Researcher: The target is small ribosomal subunit protein eS17 from a Candidatus Lokiarchaeota archaeon: MCGKVRTETIKKYANKIYETFSDKFNLDFENNKKVLKDYTIYNSKHFRNRIAGYITRILKTKMMQEKIDNQDTS

The starting nanobody, numbered sequentially along its chain, is: QVQLVESGGGLVQPGGSLRLSCAASGSTRLIASMGWYRQAPGEQRESVASMTDVGRTEYADSVKGRFTISRDNAKNTVALQMNSLKPEDTAVYYCHASVYRYYGYADYWGQGTQVTVSS

The predicted pose of the binder on its target:
């Protein structure tokens, strides 16, 4: 039982959780771990941390794209 | 940095309709939610309607069934369709955006647009 299946599962759950709690996440990985611990019933710390990492990456990608767009418009 | 510009306010008779619009500009990719608050004279500003970046909406109980929030992604615009307006809806309506930050959220506000409902 390795990370390939868990990776696809992580993305699926992360997207569902993001739909419900997007306004509670930010770009801080530690905050996003705490949100998952406080608002979900997942007992696996490893599982929660992987979901938090994925959500943090979504938000950091938005930030990076914003910086690229600003460079292109100036 | 996000700038918000509201439009669409005005004077209307009870039972009438208005459509508010809010255009966002600047660093719009990090907007977590957009929506409207309103403030009547002598009252605290209250949430009216909001929509998250994934399309989830919330409404104040006092406006459910009468107001509808929608989004035009091509224009970075959020609209509030206000139907069956009542004198109690009279207020300055403020566009609001919540923006993702490293810590917490940044709040941005428009200058407000007056909605007056009177016979």
């Amino acid at each position: 039982m390795c990370g390939k299946v868990r990776t696809e599962t992580i993305k699926k759950y992360a997207n569902k959780i993001y739909e419900t709690f997007s306004d509670k996440f930010n770009l801080d990985f530690e905050n996003n771990k705490k949100v998952l611990k406080d608002y979900t019933i997942y007992n696996s710390k490893h599982f929660r941390n992987r979901i938090a990492g994925y959500i943090t990456r979504i938000l950091k990608t938005k930030m990076m794209q914003e910086k690229i767009d600003n460079q292109d418009t100036s | 940095q996000v700038q918000l510009v509201e439009s669409g306010g005005g004077l209307v008779q009870p039972g009438g309709s208005l459509r508010l619009s809010c255009a966002a500009s600047g660093s719009t990719r990090l907007i977590a939610s957009m929506g409207w608050y309103r403030q009547a004279p002598g009252e605290q500003r209250e949430s009216v309607a909001s929509m998250t970046d994934v399309g989830r909406t919330e409404y104040a109980d006092s406006v459910k069934g009468r107001f509808t929030i929608s989004r035009d992604n091509a224009k970075n615009t959020v609209a509030l369709q206000m139907n069956s307006l009542k004198p109690e809806d009279t207020a300055v309506y403020y566009c609001h955006a919540s923006v993702y930050r490293y810590y917490g959220y940044a709040d941005y506000w428009g200058q407000g647009t007056q909605v007056t409902v009177s016979s």

Modeller: All structures and changes in binding here are predictions, not measurements.

Researcher: Does R29S make a stronger binder or a weaker one?

Modeller: A weaker one, by prediction. The binder's Arg29, in CDR1, lies against the target's Gln65 and Glu66 and forms a salt bridge with Asp69. Serine lacks that reach and charge, and the variant cannot be placed reliably on the target.

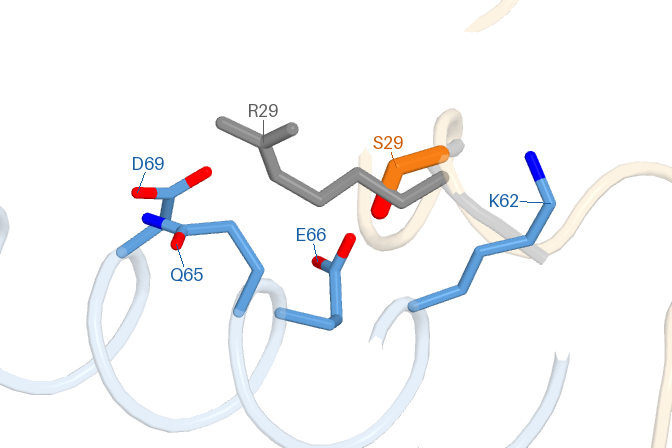
R29S overlaid on the earlier complex near Gln65, Glu66 and Asp69, with the old side chain gray, the new orange and target residues blue. In every panel, a dashed line is a polar contact in that particular model; only those that persist from model to model count as bonds in the text.

Researcher: Is the binder worse after L30M?

Modeller: No, predicted binding is about the same. Methionine, also hydrophobic, keeps this CDR1 position's contacts with the target's Lys62 and Met63. The binder's Asp53 gains a salt bridge to Lys62 without evident benefit, and Leu30 stays.

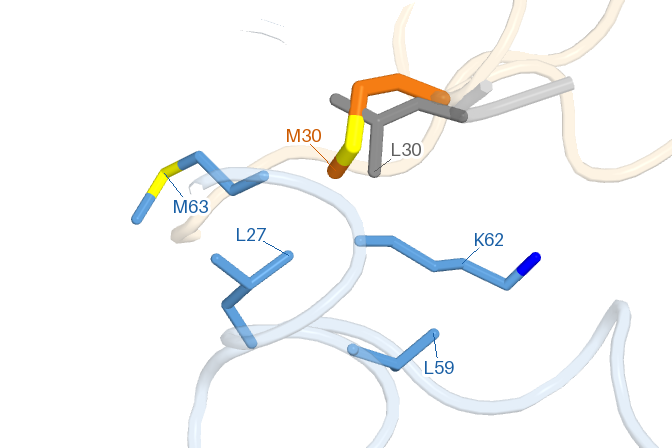
L30M beside the target's Lys62 and Met63.

Researcher: How does R29T compare with the working design?

Modeller: It is predicted to bind worse, with no trustworthy placement. Like serine, threonine is short and neutral, so it probably cannot replace the bridge to the target's Asp69.

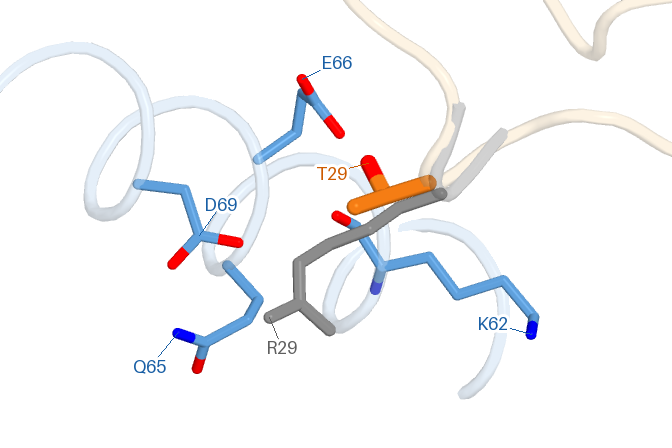
R29T overlaid on the earlier complex near the target's Glu66 and Asp69.

Researcher: Does R101L outperform the working design?

Modeller: No, it is predicted to underperform. The binder's Arg101, in CDR3, makes a backbone hydrogen bond with the target's Leu27. Leucine could in principle do likewise, so the contacts don't explain why its placement becomes uncertain.

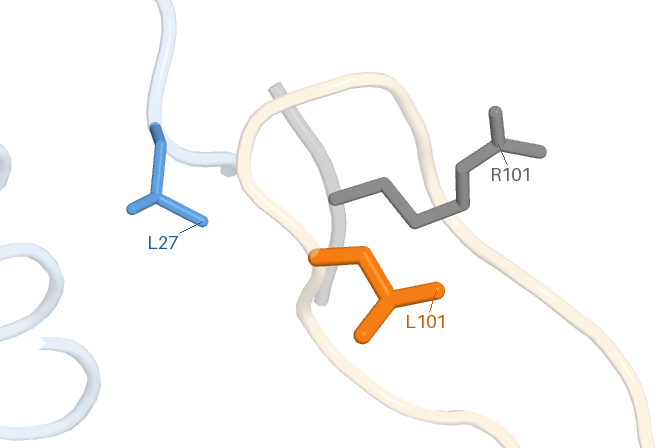
R101L overlaid on the earlier complex near the target's Leu27.

Researcher: Should I prioritize D53E?

Modeller: There is no particular reason to; computed binding is unchanged. In CDR2, Asp53 hydrogen-bonds to the target's Tyr18 and Ser22. The longer glutamate keeps Tyr18 but trades Ser22 for a salt bridge with Lys62, apparently an even exchange.

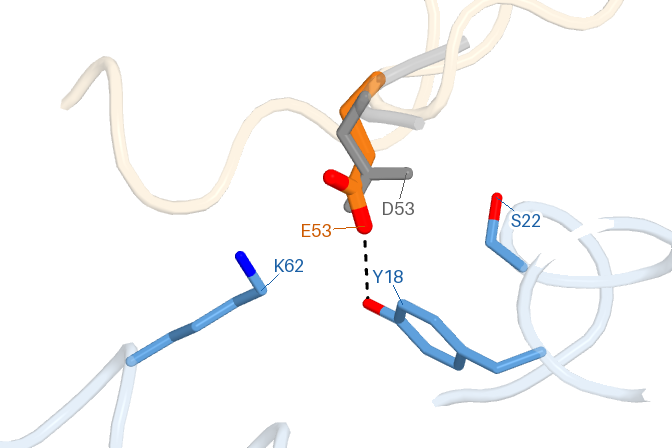
D53E among the target's Tyr18, Ser22 and Lys62.

Researcher: Is the S27R variant stronger or weaker?

Modeller: Neither; it is predicted to bind equivalently. Arginine rests against the target's Glu66, as this CDR1 serine does, and forms no salt bridge despite the opposite charges.

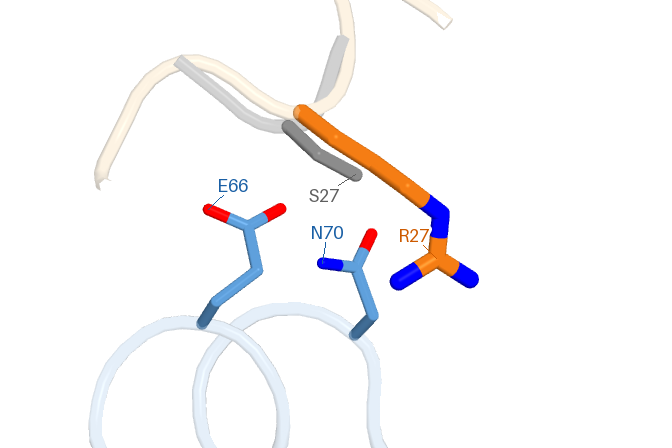
S27R near the target's Glu66 and Asn70.

Researcher: Is binding worse after Y100R?

Modeller: No, it is predicted to be better, and this becomes the working design. In CDR3, Tyr100 hydrogen-bonds to the target's Tyr18 and Ser22 backbone and touches Leu59. Arginine preserves these, hydrogen-bonds to the Phe25 backbone instead of leaning on that residue, and contacts Asn26. Its guanidinium group probably suits the backbone carbonyls where the target's helix gives way to a loop.

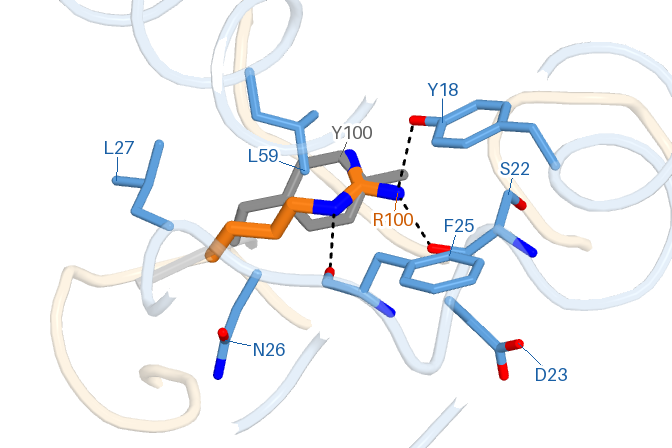
Y100R among the target's Tyr18, Ser22, Phe25, Asn26 and Leu59.

Researcher: How does the binder fare following S27N+G104W?

Modeller: Far worse, by prediction. The binder's Ser27 hydrogen-bonds to the target's Glu66 in the working design, whereas asparagine bonds to Asn70. Tryptophan in CDR3, like the glycine, only grazes the target's Asn26. The binder's Arg29 and Arg101 also lose backbone hydrogen bonds. Losing glycine's flexibility may disturb the loop, but neither change is isolated.

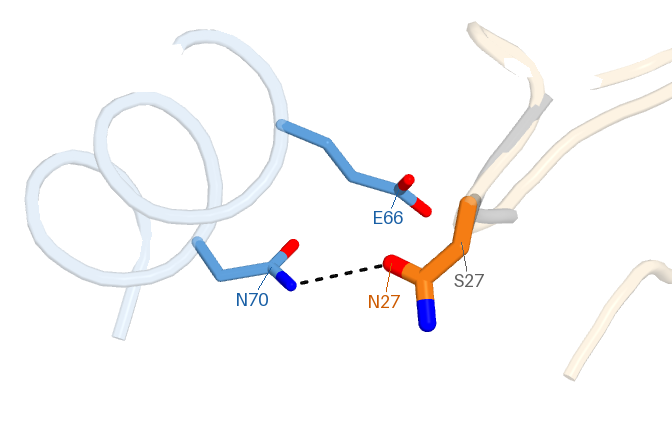
S27N near the target's Glu66 and Asn70.

Researcher: Does G26S beat the working design?

Modeller: No, they are predicted to perform alike. This CDR1 position makes little target contact either way. The hydrogen bond to the target's Glu66 passes from the binder's Ser27 to its Thr28, suggesting the loop can adjust.

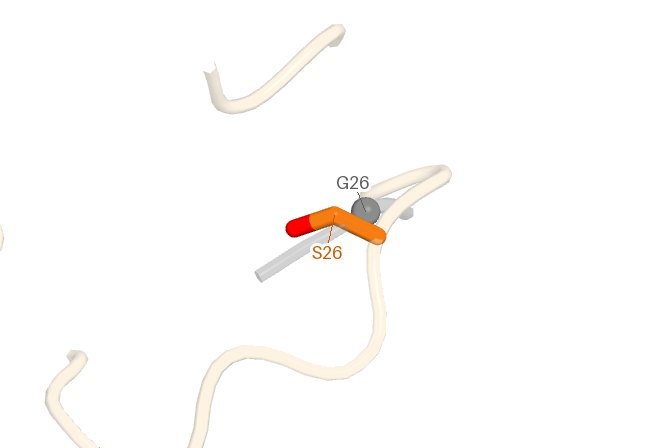
G26S, with no target residue close enough to draw.

Researcher: Should V54I+R101K be a priority?

Modeller: No, predicted binding falls. In CDR2, isoleucine touches the target's Tyr18, Glu19 and Ser22 just as valine does, so its extra bulk finds no new partner. Lys101 loses the backbone bond to the target's Leu27. This variant alone cannot apportion the loss.

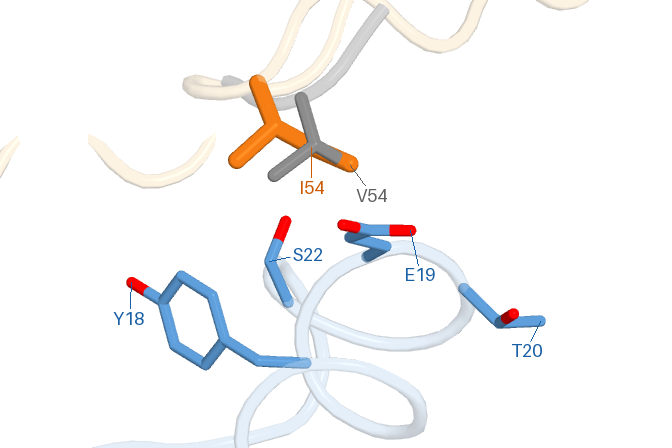
V54I against the target's Tyr18, Glu19 and Ser22.

Researcher: Is R101K alone stronger or weaker?

Modeller: Neither; modelled binding is equivalent, although lysine only brushes the target's Asn26 and Leu27. The backbone bond therefore seems dispensable, and the previous loss points to Ile54 or the combination. Given leucine's result, length or positive charge may matter at 101. Arg101 stays.

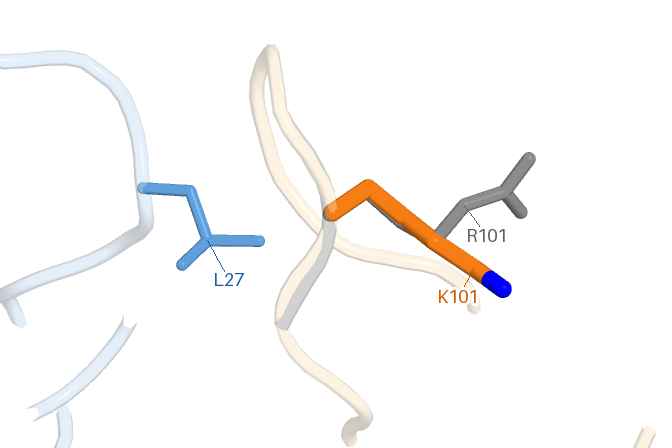
R101K near the target's Leu27.

Researcher: Does the binder get worse with R56Y+Y103F?

Modeller: Yes, it is predicted to bind worse. In CDR2, Arg56 sits against the target's Thr20, which tyrosine scarcely reaches. In CDR3, Phe103 gains contact with the target's Asp28. Losing a positive charge near the target's Glu19 may hurt, but the changes aren't separated.

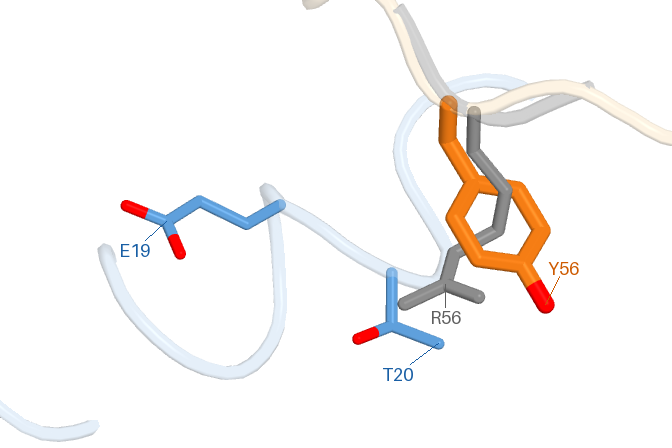
R56Y near the target's Glu19 and Thr20.

Researcher: How does L30S+R101V compare?

Modeller: It is predicted to bind far worse, and no dependable arrangement emerges. Serine removes the hydrophobic side chain facing the target's Lys62 and Met63, while valine makes binder position 101 short and uncharged. Either or both could be responsible.

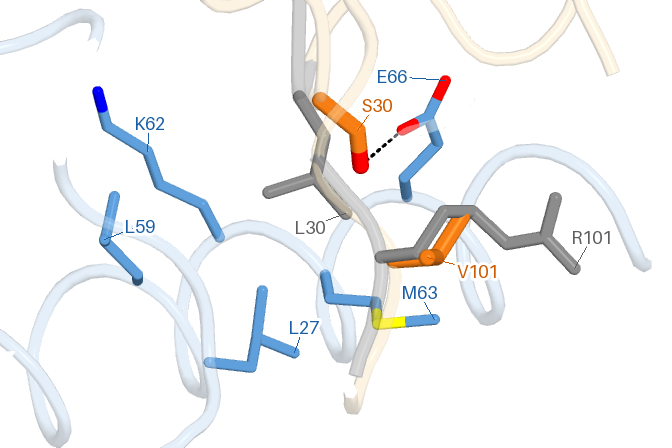
L30S+R101V with the target's Leu27, Leu59, Lys62, Met63 and Glu66.

Researcher: Does S27T+Y102I outperform the working design?

Modeller: No, the predictions are alike, so neither change is kept. Threonine touches the target's Glu66 without serine's hydrogen bond, while the binder's Arg29 gains a salt bridge there. In CDR3, isoleucine retains tyrosine's contact with the target's Met63 and adds a backbone bond to Asp28. Gains and losses may cancel.

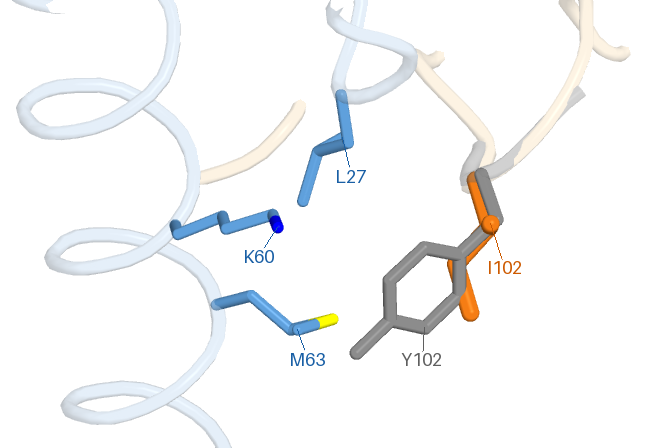
Y102I near the target's Leu27, Lys60 and Met63.

Researcher: Should I prioritize Y102F?

Modeller: Not particularly; expected binding is unchanged. Phenylalanine loses the contact with the target's Met63 and only skims Leu27 and Asp28, suggesting that tyrosine's hydroxyl and packing contribute little here.

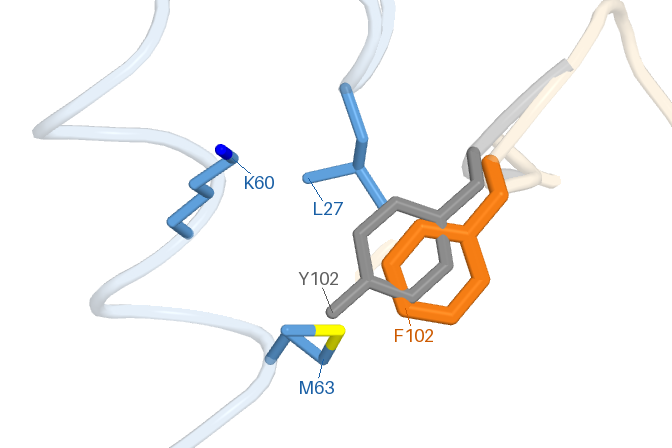
Y102F near the target's Leu27, Lys60 and Met63.

Researcher: Is V54A+Y102I a stronger binder or a weaker one?

Modeller: Stronger, by prediction, and both changes enter the working design. Alanine keeps the target's Tyr18 and Glu19 but releases Ser22, which now hydrogen-bonds to the binder's Thr52. Ile102 exchanges the Met63 contact for a backbone bond to the target's Asp28. A smaller residue at 54 may let CDR2 settle closer, consistent with the isoleucine variant, though neither change appears alone.

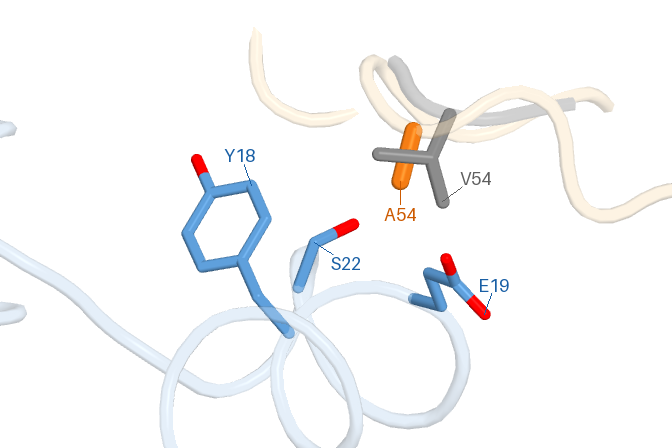
V54A beside the target's Tyr18, Glu19 and Ser22.

Researcher: Is the binder worse after Y103P?

Modeller: No, it is predicted to bind better, so proline is carried forward. Tyr103 now lies against the target's Asp28, while proline makes no lasting contact. The binder's Ile102 gives up its backbone bond and nestles against the target's Leu27 and Met63, and the binder's Leu30 also reaches Leu27. Proline may shape CDR3 to favor this hydrophobic cluster.

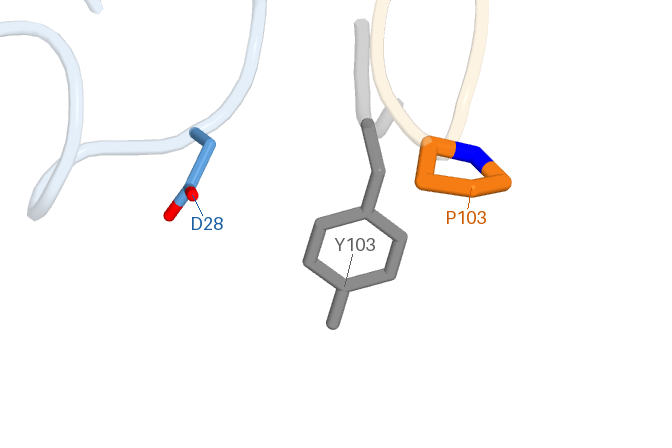
Y103P near the target's Asp28.

Researcher: How does the binder compare following R29D?

Modeller: It is predicted to bind far worse and sits differently on the target. Aspartate leaves the target's Gln65, Glu66 and Asp69 for Asn26 and Leu27, plausibly repelled by the acidic patch that arginine complements. Arg29 stays.

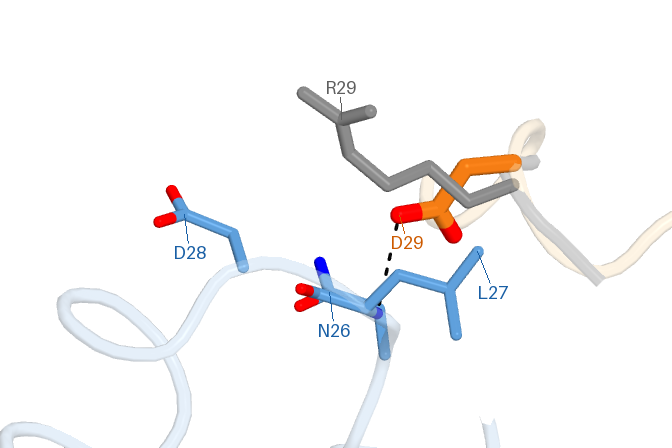
R29D near the target's Asn26, Leu27 and Asp28, with the old binder overlaid on the new arrangement.

Researcher: Which design is best overall?

Modeller: The one carrying V54A+Y100R+Y102I+Y103P, with a confidently modelled interface and far better predicted binding than the start: QVQLVESGGGLVQPGGSLRLSCAASGSTRLIASMGWYRQAPGEQRESVASMTDAGRTEYADSVKGRFTISRDNAKNTVALQMNSLKPEDTAVYYCHASVRRIPGYADYWGQGTQVTVSS

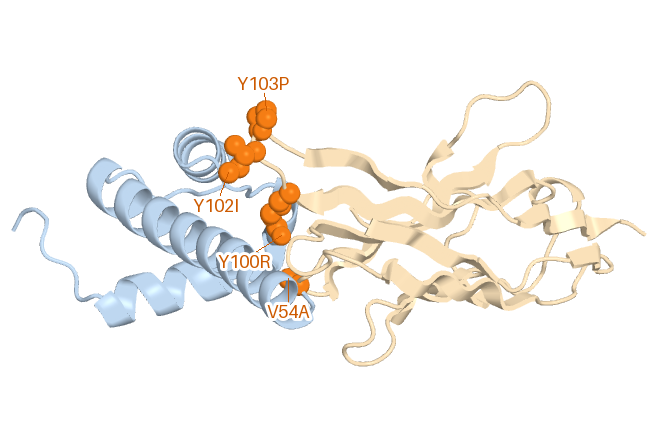
The final complex, with the target pale blue, the binder pale orange and changed side chains as orange spheres.

Researcher: What does this target want from a binder?

Modeller: The predictions favor arginine at binder position 29, facing the target's Glu66 and Asp69, and at 100, bonding to Tyr18 and the Ser22 and Phe25 backbones. They favor hydrophobic residues at binder positions 30 and 102 around the target's Leu27 and Met63, supported by proline at 103. In CDR2, either acidic residue suits 53, and a small one probably suits 54, both against the target's Tyr18. The binder's Tyr105, never varied, bonds to the target's backbone from Asp23 to Phe25.

They disfavor short neutral or acidic residues at binder position 29, and aliphatic replacements for arginine or lysine at 101. Extra bulk at 54 or 104, serine at 30 and tyrosine at 56 are also suspect, though the evidence comes only from paired changes.